The binder covers a surface of a bacterial DUF4440 domain-containing protein that is made of strands, glycine-rich loops and the edge of a helix. The effects described here are computed from predicted structures of the interface, and neither structures nor outcomes are measured.

Target sequence: MKKSLFAFLMLAAVVQVSSAQTPKANPTTPTKTEQQVLDLSRKKWLWMSDKNVDSLSLLFDAKAMFVHMGGSWGTERELNVIKSGGIHYKTAEVYSASVNIIGNTAILLNDIDLIALVGGNEVVNPFMVTEVYVNENGKWKMGSLTFSKLSRPVKLTINK

Starting binder, a 94-residue minibinder: MSKKEREKRLKLAKKILKMLTNVEKNYDEEDIEFYANFLIQQLATDNDPDLREANKELVSDSRRALREAKTYKEAVKLFKKIVKKRIKELEEEE

Predicted complex (target, then binder):
């Protein structure tokens, strides 16, 4: 009786611990809306690399906020630094991306390595990047972009 | 410290000096503030823990220069002096 009861309680405890695991933000197939925002983020990195400020000006909300390692600013200055090359986002290698839709807001995280020119100087950093999109009148506009530097090593191999 | 570690620190310091020189020459006060803060944060958050530790005094001194200088151009000149001193110290260790 004691050994059988103890074994039964231990099995139940193991099951409870397993079922109490925090759900991962792991891949289910994205909804159509989630995929739309994921695709928009991918295009945004390409437009930033190409200095396509025409497309970016349509994407960035007029009130958007950008947070960089050196400070923060709004849409007008972000577009100007991209156009001039004061910050050139040469390559964003996206290793993973996830998005949560919360009402009319989409919060997207991407884990990237970024090769950039910052003030004409090349830097390579691993970032978790937060992008916030707001749907207004059926259109997604980006309201914030935040670069959070990660402690992991850069994964990109830089040939030069 | 090892020869490899000294060379790694020296390479970083010379790169930072080059970046500061470019910032000083080519940008106005508002942009200098951003790029100087960016460089300090780059040093403070270096992914190599030995470099991050080695950078602590440089980061502290450079932040003080940014707080105390009357202009950001002056702050960058102070920052460059700090980095040049570090370069000399590293070269003189061997």
């Amino acid at each position: 009786m004691k050994k059988s009861l103890f074994a039964f309680l231990m099995l139940a405890a193991v099951v409870q611990v397993s079922s109490a695991q925090t759900p991962k933000a792991n891949p289910t197939t994205p909804t159509k809306t989630e995929q739309q925002v994921l695709d928009l983020s991918r295009k945004k990195w390409l437009w930033m690399s190409d200095k396509n400020v025409d497309s970016l000006s349509l994407l960035f909300d007029a009130k958007a906020m950008f947070v960089h390692m050196g400070g923060s600013w709004g849409t007008e200055r972000e577009l100007n630094v991209i156009k001039s090359g004061g910050i050139h986002y040469k390559t964003a290698e996206v290793y993973s991306a996830s998005v949560n839709i919360i009402g009319n807001t989409a919060i997207l995280l991407n884990d990237i390595d970024l090769i950039a020119l910052v003030g004409g100087n090349e830097v390579v950093n691993p970032f978790m990047v937060t992008e916030v999109y707001v749907n207004e009148n059926g259109k997604w506009k980006m309201g914030s972009l935040t670069f959070s530097k990660l402690s992991r090593p850069v994964k990109l191999t830089i040939n030069k | 410290m090892s020869k490899k570690e000294r060379e790694k620190r020296l390479k970083l310091a010379k790169k930072i000096l080059k970046m500061l020189t470019n910032v000083e020459k080519n940008y106005d006060e508002e942009d200098i503030e951003f790029y100087a803060n960016f460089l300090i944060q780059q040093l403070a958050t270096d992914n190599d823990p030995d470099l991050r530790e080695a950078n602590k005094e440089l980061v502290s001194d450079s932040r003080r220069a940014l707080r105390e200088a009357k202009t950001y151009k002056e702050a960058v000149k102070l920052f460059k002096k700090i980095v040049k001193k570090r370069i000399k110290e590293l070269e003189e260790e061997e």

The binder's second helix lies across target H68 to W73, I87, V118 and V123, with target R77 near one end and K149 near the other. Its first helix meets target G119 to E122, and the loop after the second helix reaches target L150 to R152. Each round edits the baseline, the best design so far.

Round 1 changes E to R at position 30 and N to P at position 47, and predicted affinity falls. In the binder's second helix, a salt bridge to target R77 gives way to neighboring positive charges, despite a new backbone hydrogen bond. Proline, which has no donor, loses the loop's hydrogen bonds to the backbone of target L150, S151 and R152. Either edit could be responsible.

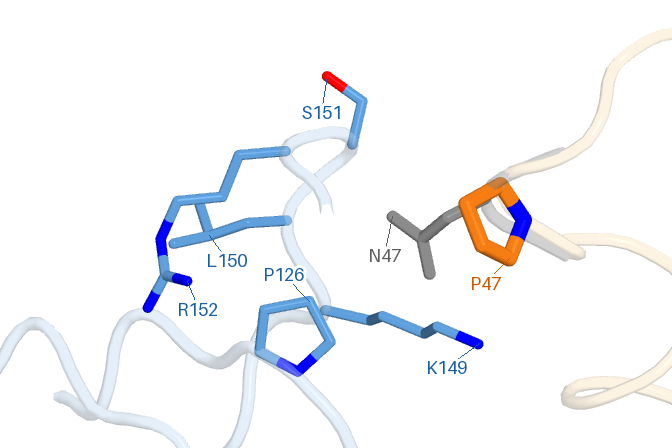
N to P at position 47 near target K149 to R152, with the old side chain gray, the new one orange and target residues blue. Only one of the repeated predictions is pictured each time, with dashes for its possible hydrogen bonds; the description keeps to bonds found in a majority of the models.

Round 2, Q to L at position 42 with N to D at position 47, is expected to reduce affinity. Leucine trades a hydrogen bond to target N125 for contact with target M69. Aspartate only grazes target S151 and P153, probably because it lacks the amide group that lets asparagine donate to backbone carbonyls.

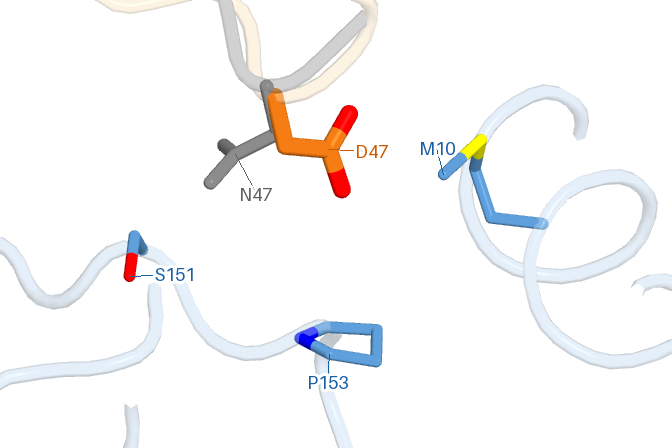
N to D at position 47 near target S151 and P153, with the old binder laid onto the new pose.

Round 3 changes F to L at positions 34 and 38, for a large predicted loss. Binder F34 rests against target H68, G70, G71, W73 and I87, whereas leucine reaches only W73 and R77. At position 38, leucine exchanges target V123 for I87. Flat rings may cover this surface better than smaller, branched side chains.

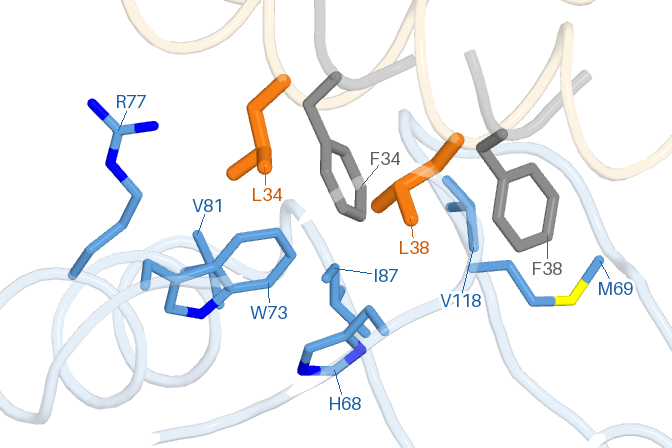
F to L at positions 34 and 38, with target H68, M69, W73, I87 and V118.

In round 4, F to V at position 34 and N to Y at position 47 are predicted to weaken binding. Valine retains only target G70 and W73. Tyrosine lies against target S151 to P153 without asparagine's backbone hydrogen bonds. New hydrogen bonds from binder M19, N22 and Y27 evidently do not compensate.

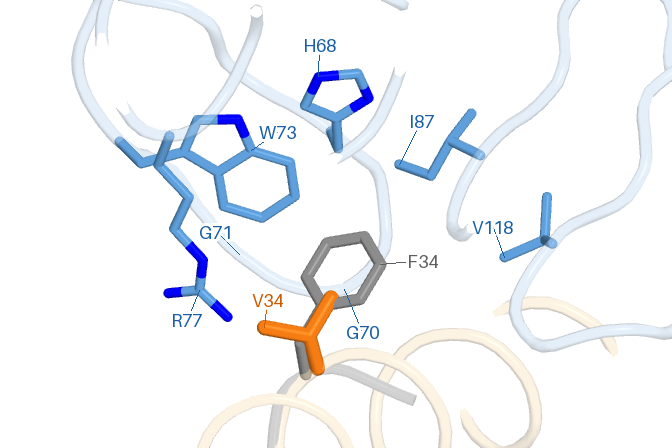
F to V at position 34, with target H68, G70, W73 and I87.

Round 5 introduces Q to M at position 41 and L to I at position 58. Predicted affinity rises, and both edits enter the baseline. Binder M41 touches target M69 as glutamine does, but offers a more hydrophobic partner. Position 58, in the third helix, has no lasting target contact before or after. Binder N47 also gains a hydrogen bond to target K149. The methionine pairing is a plausible cause, though neither edit is tested alone.

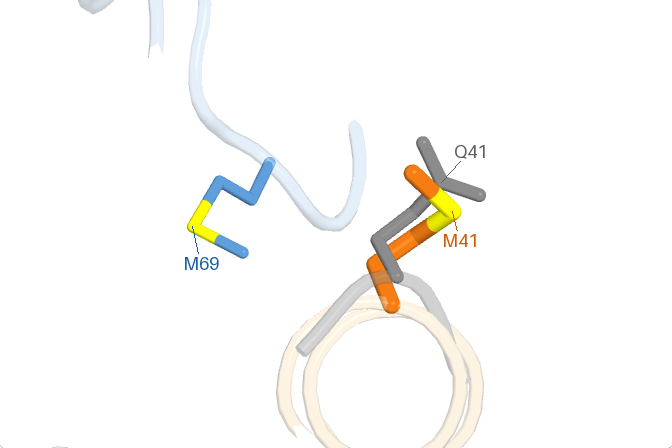
Q to M at position 41, beside target M69.

Round 6 changes F to Y at position 38 and Q to Y at position 42, and predicted affinity falls sharply. Binder Y38 keeps the ring's contacts, adds target G70 and hydrogen bonds to target N125. Binder Y42 rests against N125 but loses glutamine's bond to it. The bonds from binder N22 to target G119 and from binder N47 to target K149 also disappear, suggesting that the added bulk unsettles the fit.

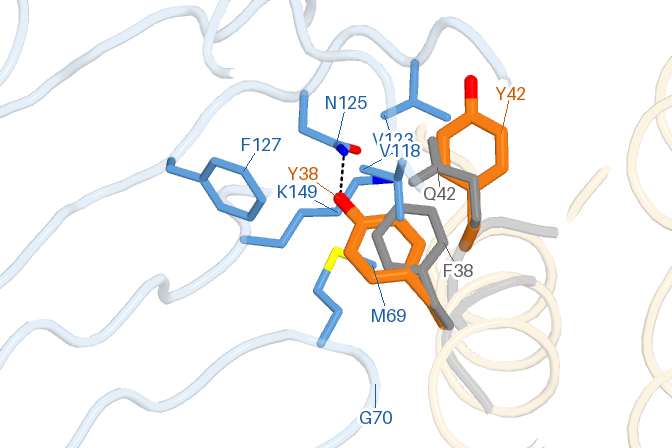
F to Y at position 38 and Q to Y at position 42, with target M69, V123 and N125.

Round 7 pairs K to A at position 15 with V to Q at position 23 and is expected to reduce affinity greatly. Binder K15 extends from the first helix along target N121 to hydrogen bond with the backbone of E122, which alanine cannot do. Glutamine gives up only a marginal contact with target G119, so the missing lysine is the likelier cause.

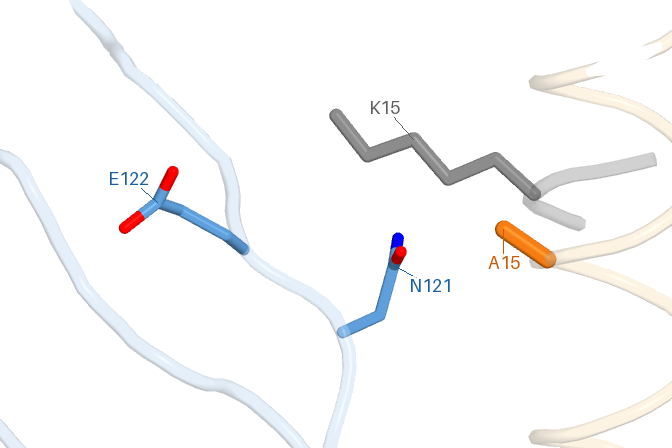
K to A at position 15, near target N121 and E122.

In round 8, Y to M at position 27 and F to Y at position 34 give a large predicted loss. Methionine, in a binder loop, settles against target G119, which the old tyrosine only brushes. Binder Y34 touches the same residues as phenylalanine, so local contacts do not explain the result. Farther away, binder K15 and N22 lose their hydrogen bonds to the target backbone.

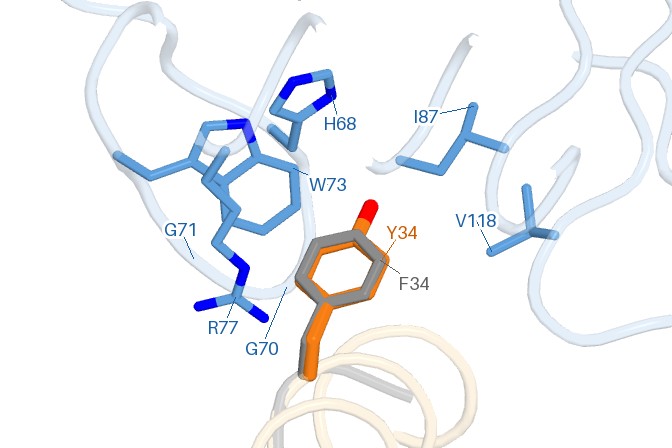
F to Y at position 34, with target H68, G70, G71, W73 and I87.

Round 9, K to L at position 15 with N to Q at position 22, is predicted to weaken binding substantially. Leucine makes no stable target contact. The longer glutamine bonds to target N121 instead of the backbone of G119, and the binder shifts on the target. Those backbone bonds may help hold the first helix in place.

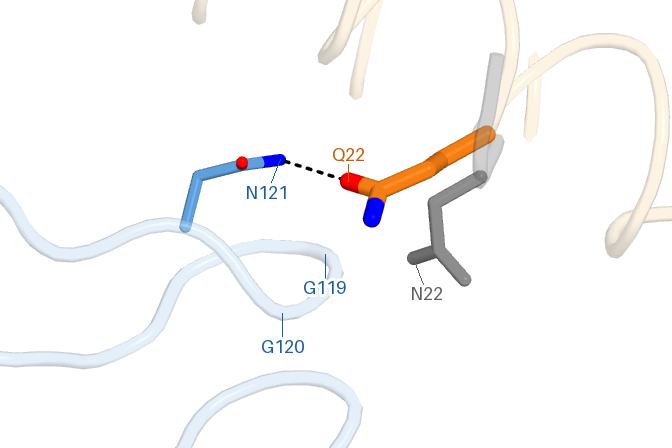
N to Q at position 22, beside target G119 to N121.

Round 10 changes D to E at position 31 and F to W at position 38, for a predicted gain, and both are carried forward. Glutamate only skims target R77, losing aspartate's salt bridge. Tryptophan meets the same target M69, V118 and V123 as phenylalanine. Its larger ring may bury more of this hydrophobic patch, but the gain belongs to the pair.

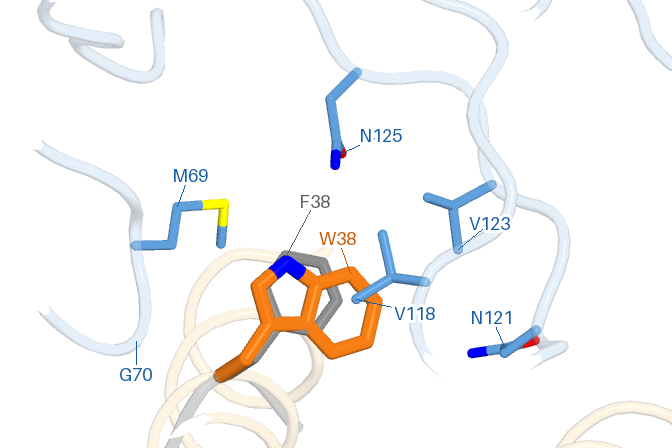
F to W at position 38, with target M69, V118 and V123.

Round 11 combines W to F at position 38 with N to I at position 47, and predicted affinity drops steeply. The smaller ring keeps the same partners. Isoleucine touches target P126 and P153 but cannot reproduce the hydrogen bonds to target K149, L150 and R152. Binder E30 also loses its salt bridge. With the loop altered too, the value of tryptophan remains unresolved.

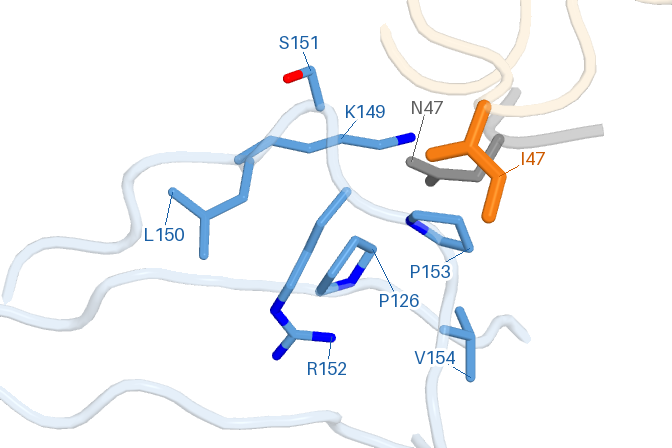
N to I at position 47, with target P126 and K149 to P153.

In round 12, F to I at position 34 and Q to D at position 42 are expected to reduce affinity. Isoleucine keeps target W73 and reaches R77 but leaves H68, G70 and I87. Aspartate preserves the hydrogen bond to target N125 and adds a salt bridge to target K149, which points to the missing ring as the more likely cost.

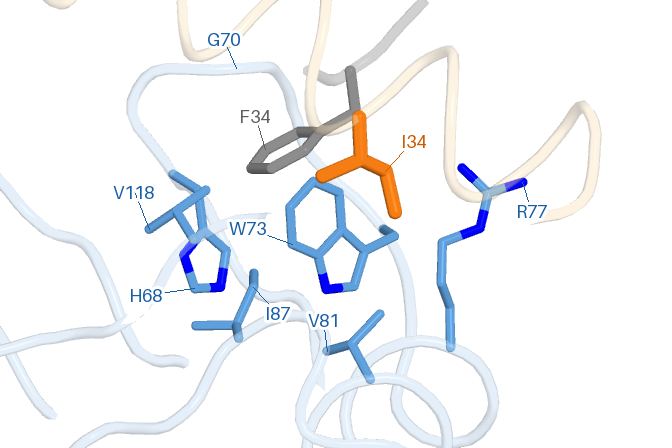
F to I at position 34, with target H68, G70, W73, R77 and I87.

Round 13 makes N to S at position 37 and Q to T at position 42, and the predicted loss is large. Serine keeps asparagine's contact with target G70. Threonine, apparently too short, loses the bond to target N125 and only brushes M69 and K149. Binder K15 and N22 again lose their bonds to the target backbone.

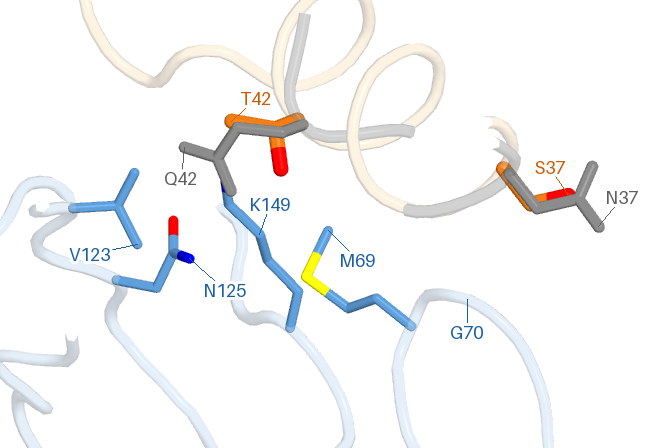
N to S at position 37 and Q to T at position 42, with target G70, N125 and K149.

Round 14, F to L at position 34 with Y to F at position 35, is predicted to weaken binding markedly. Leucine contacts target W73, V81 and I87, leaving H68 and G70. Without its hydroxyl, binder residue 35 loses the hydrogen bond to the backbone of target G86 and keeps only V118. Both edits loosen contact with glycine loops, which may explain the size of the loss.

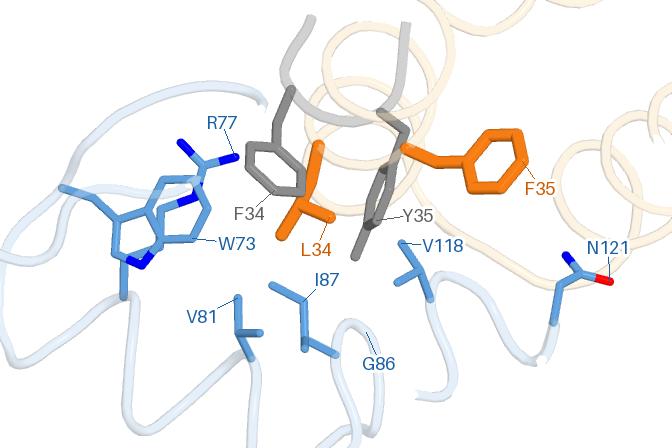
F to L at position 34 and Y to F at position 35, with target W73, G86, I87 and V118.

Round 15 changes K to R at position 15 and F to W at position 34, and predicted affinity falls a long way. Arginine keeps the positive charge but bonds to target N121 instead of the E122 backbone. Tryptophan retains phenylalanine's partners and adds target G71 and V118. Wider coverage is not enough here, though either edit could carry the penalty.

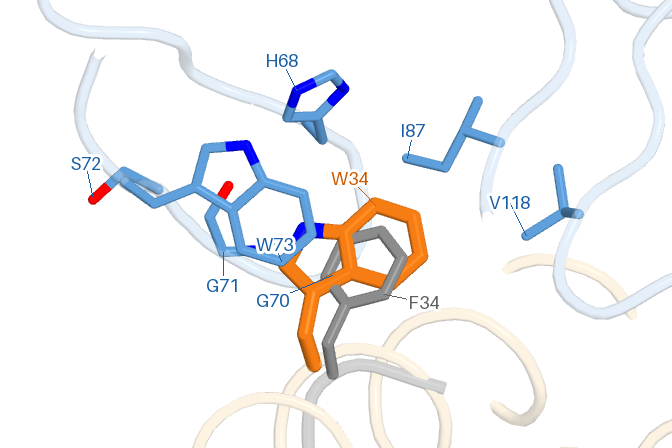
F to W at position 34, with target H68, G70, G71, W73, I87 and V118.

In round 16, K to E at position 15 and Y to L at position 35 bring a large predicted loss. Glutamate forms a salt bridge with target K160 but leaves N121 and E122. Leucine stays against target V118 and G119 but cannot bond to G86. The new charge pair seems a poor substitute for these bonds to the target backbone.

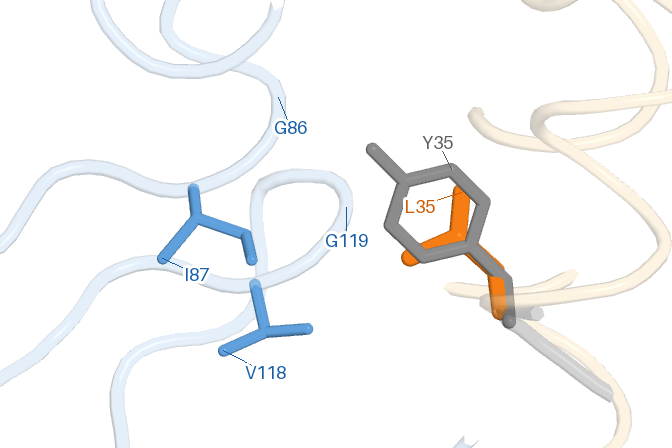
Y to L at position 35, with target G86, V118 and G119.

Round 17 introduces K to H at position 11 and E to Q at position 33. Predicted affinity is essentially unchanged, and the baseline stays. Histidine drops a glancing contact with target K160, and position 33 has no persistent target partner in either form, consistent with both sites being peripheral.

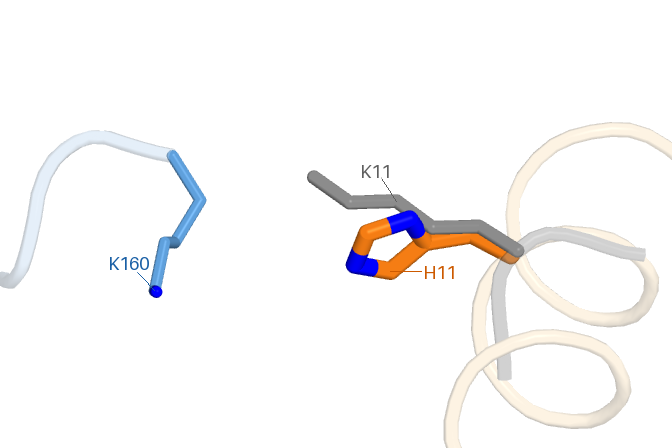
K to H at position 11, near target K160.

Round 18, N to Y at position 22 with T to M at position 45, is expected to reduce affinity. Tyrosine leans against target G119 without hydrogen bonding to it. Methionine keeps the packing and backbone bond to target K149 but loses the bond made by threonine's hydroxyl. Added bulk apparently does not replace these polar contacts.

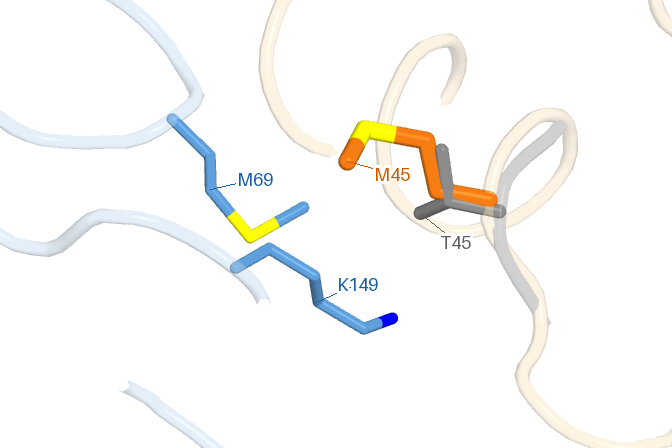
T to M at position 45, with target M69 and K149.

The best design is the one from round 10, with a confidently modelled interface and a large predicted gain over the start. It carries D to E at position 31, F to W at position 38, Q to M at position 41 and L to I at position 58.

Final binder: MSKKEREKRLKLAKKILKMLTNVEKNYDEEEIEFYANWLIMQLATDNDPDLREANKEIVSDSRRALREAKTYKEAVKLFKKIVKKRIKELEEEE

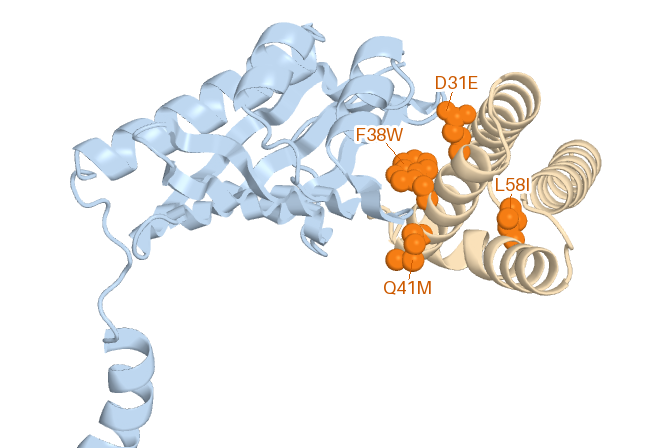
The final complex, with the target pale blue, the binder pale orange and side chains that differ from the start as orange spheres.

The predictions favor a hydrophobic center on the binder's second helix, although paired edits make each preference an inference. That center has phenylalanine at position 34 against target H68, G70, W73 and I87, tryptophan at 38 against target M69, V118 and V123, and methionine at 41 beside target M69. Around it, they favor polar side chains that reach the target's backbone: binder K15 to E122, N22 to G119, Y35 to G86, and N47 to L150 and R152. Binder Q42 and T45 supply hydrogen bonds to target N125 and K149, and binder E30 offers a negative charge to target R77.

The predictions argue against replacing the ring at position 34 with a branched side chain, and give no support for enlarging it. They also disfavor a positive charge facing target R77, and trading hydrogen bonds to the target backbone for extra bulk or a new salt bridge.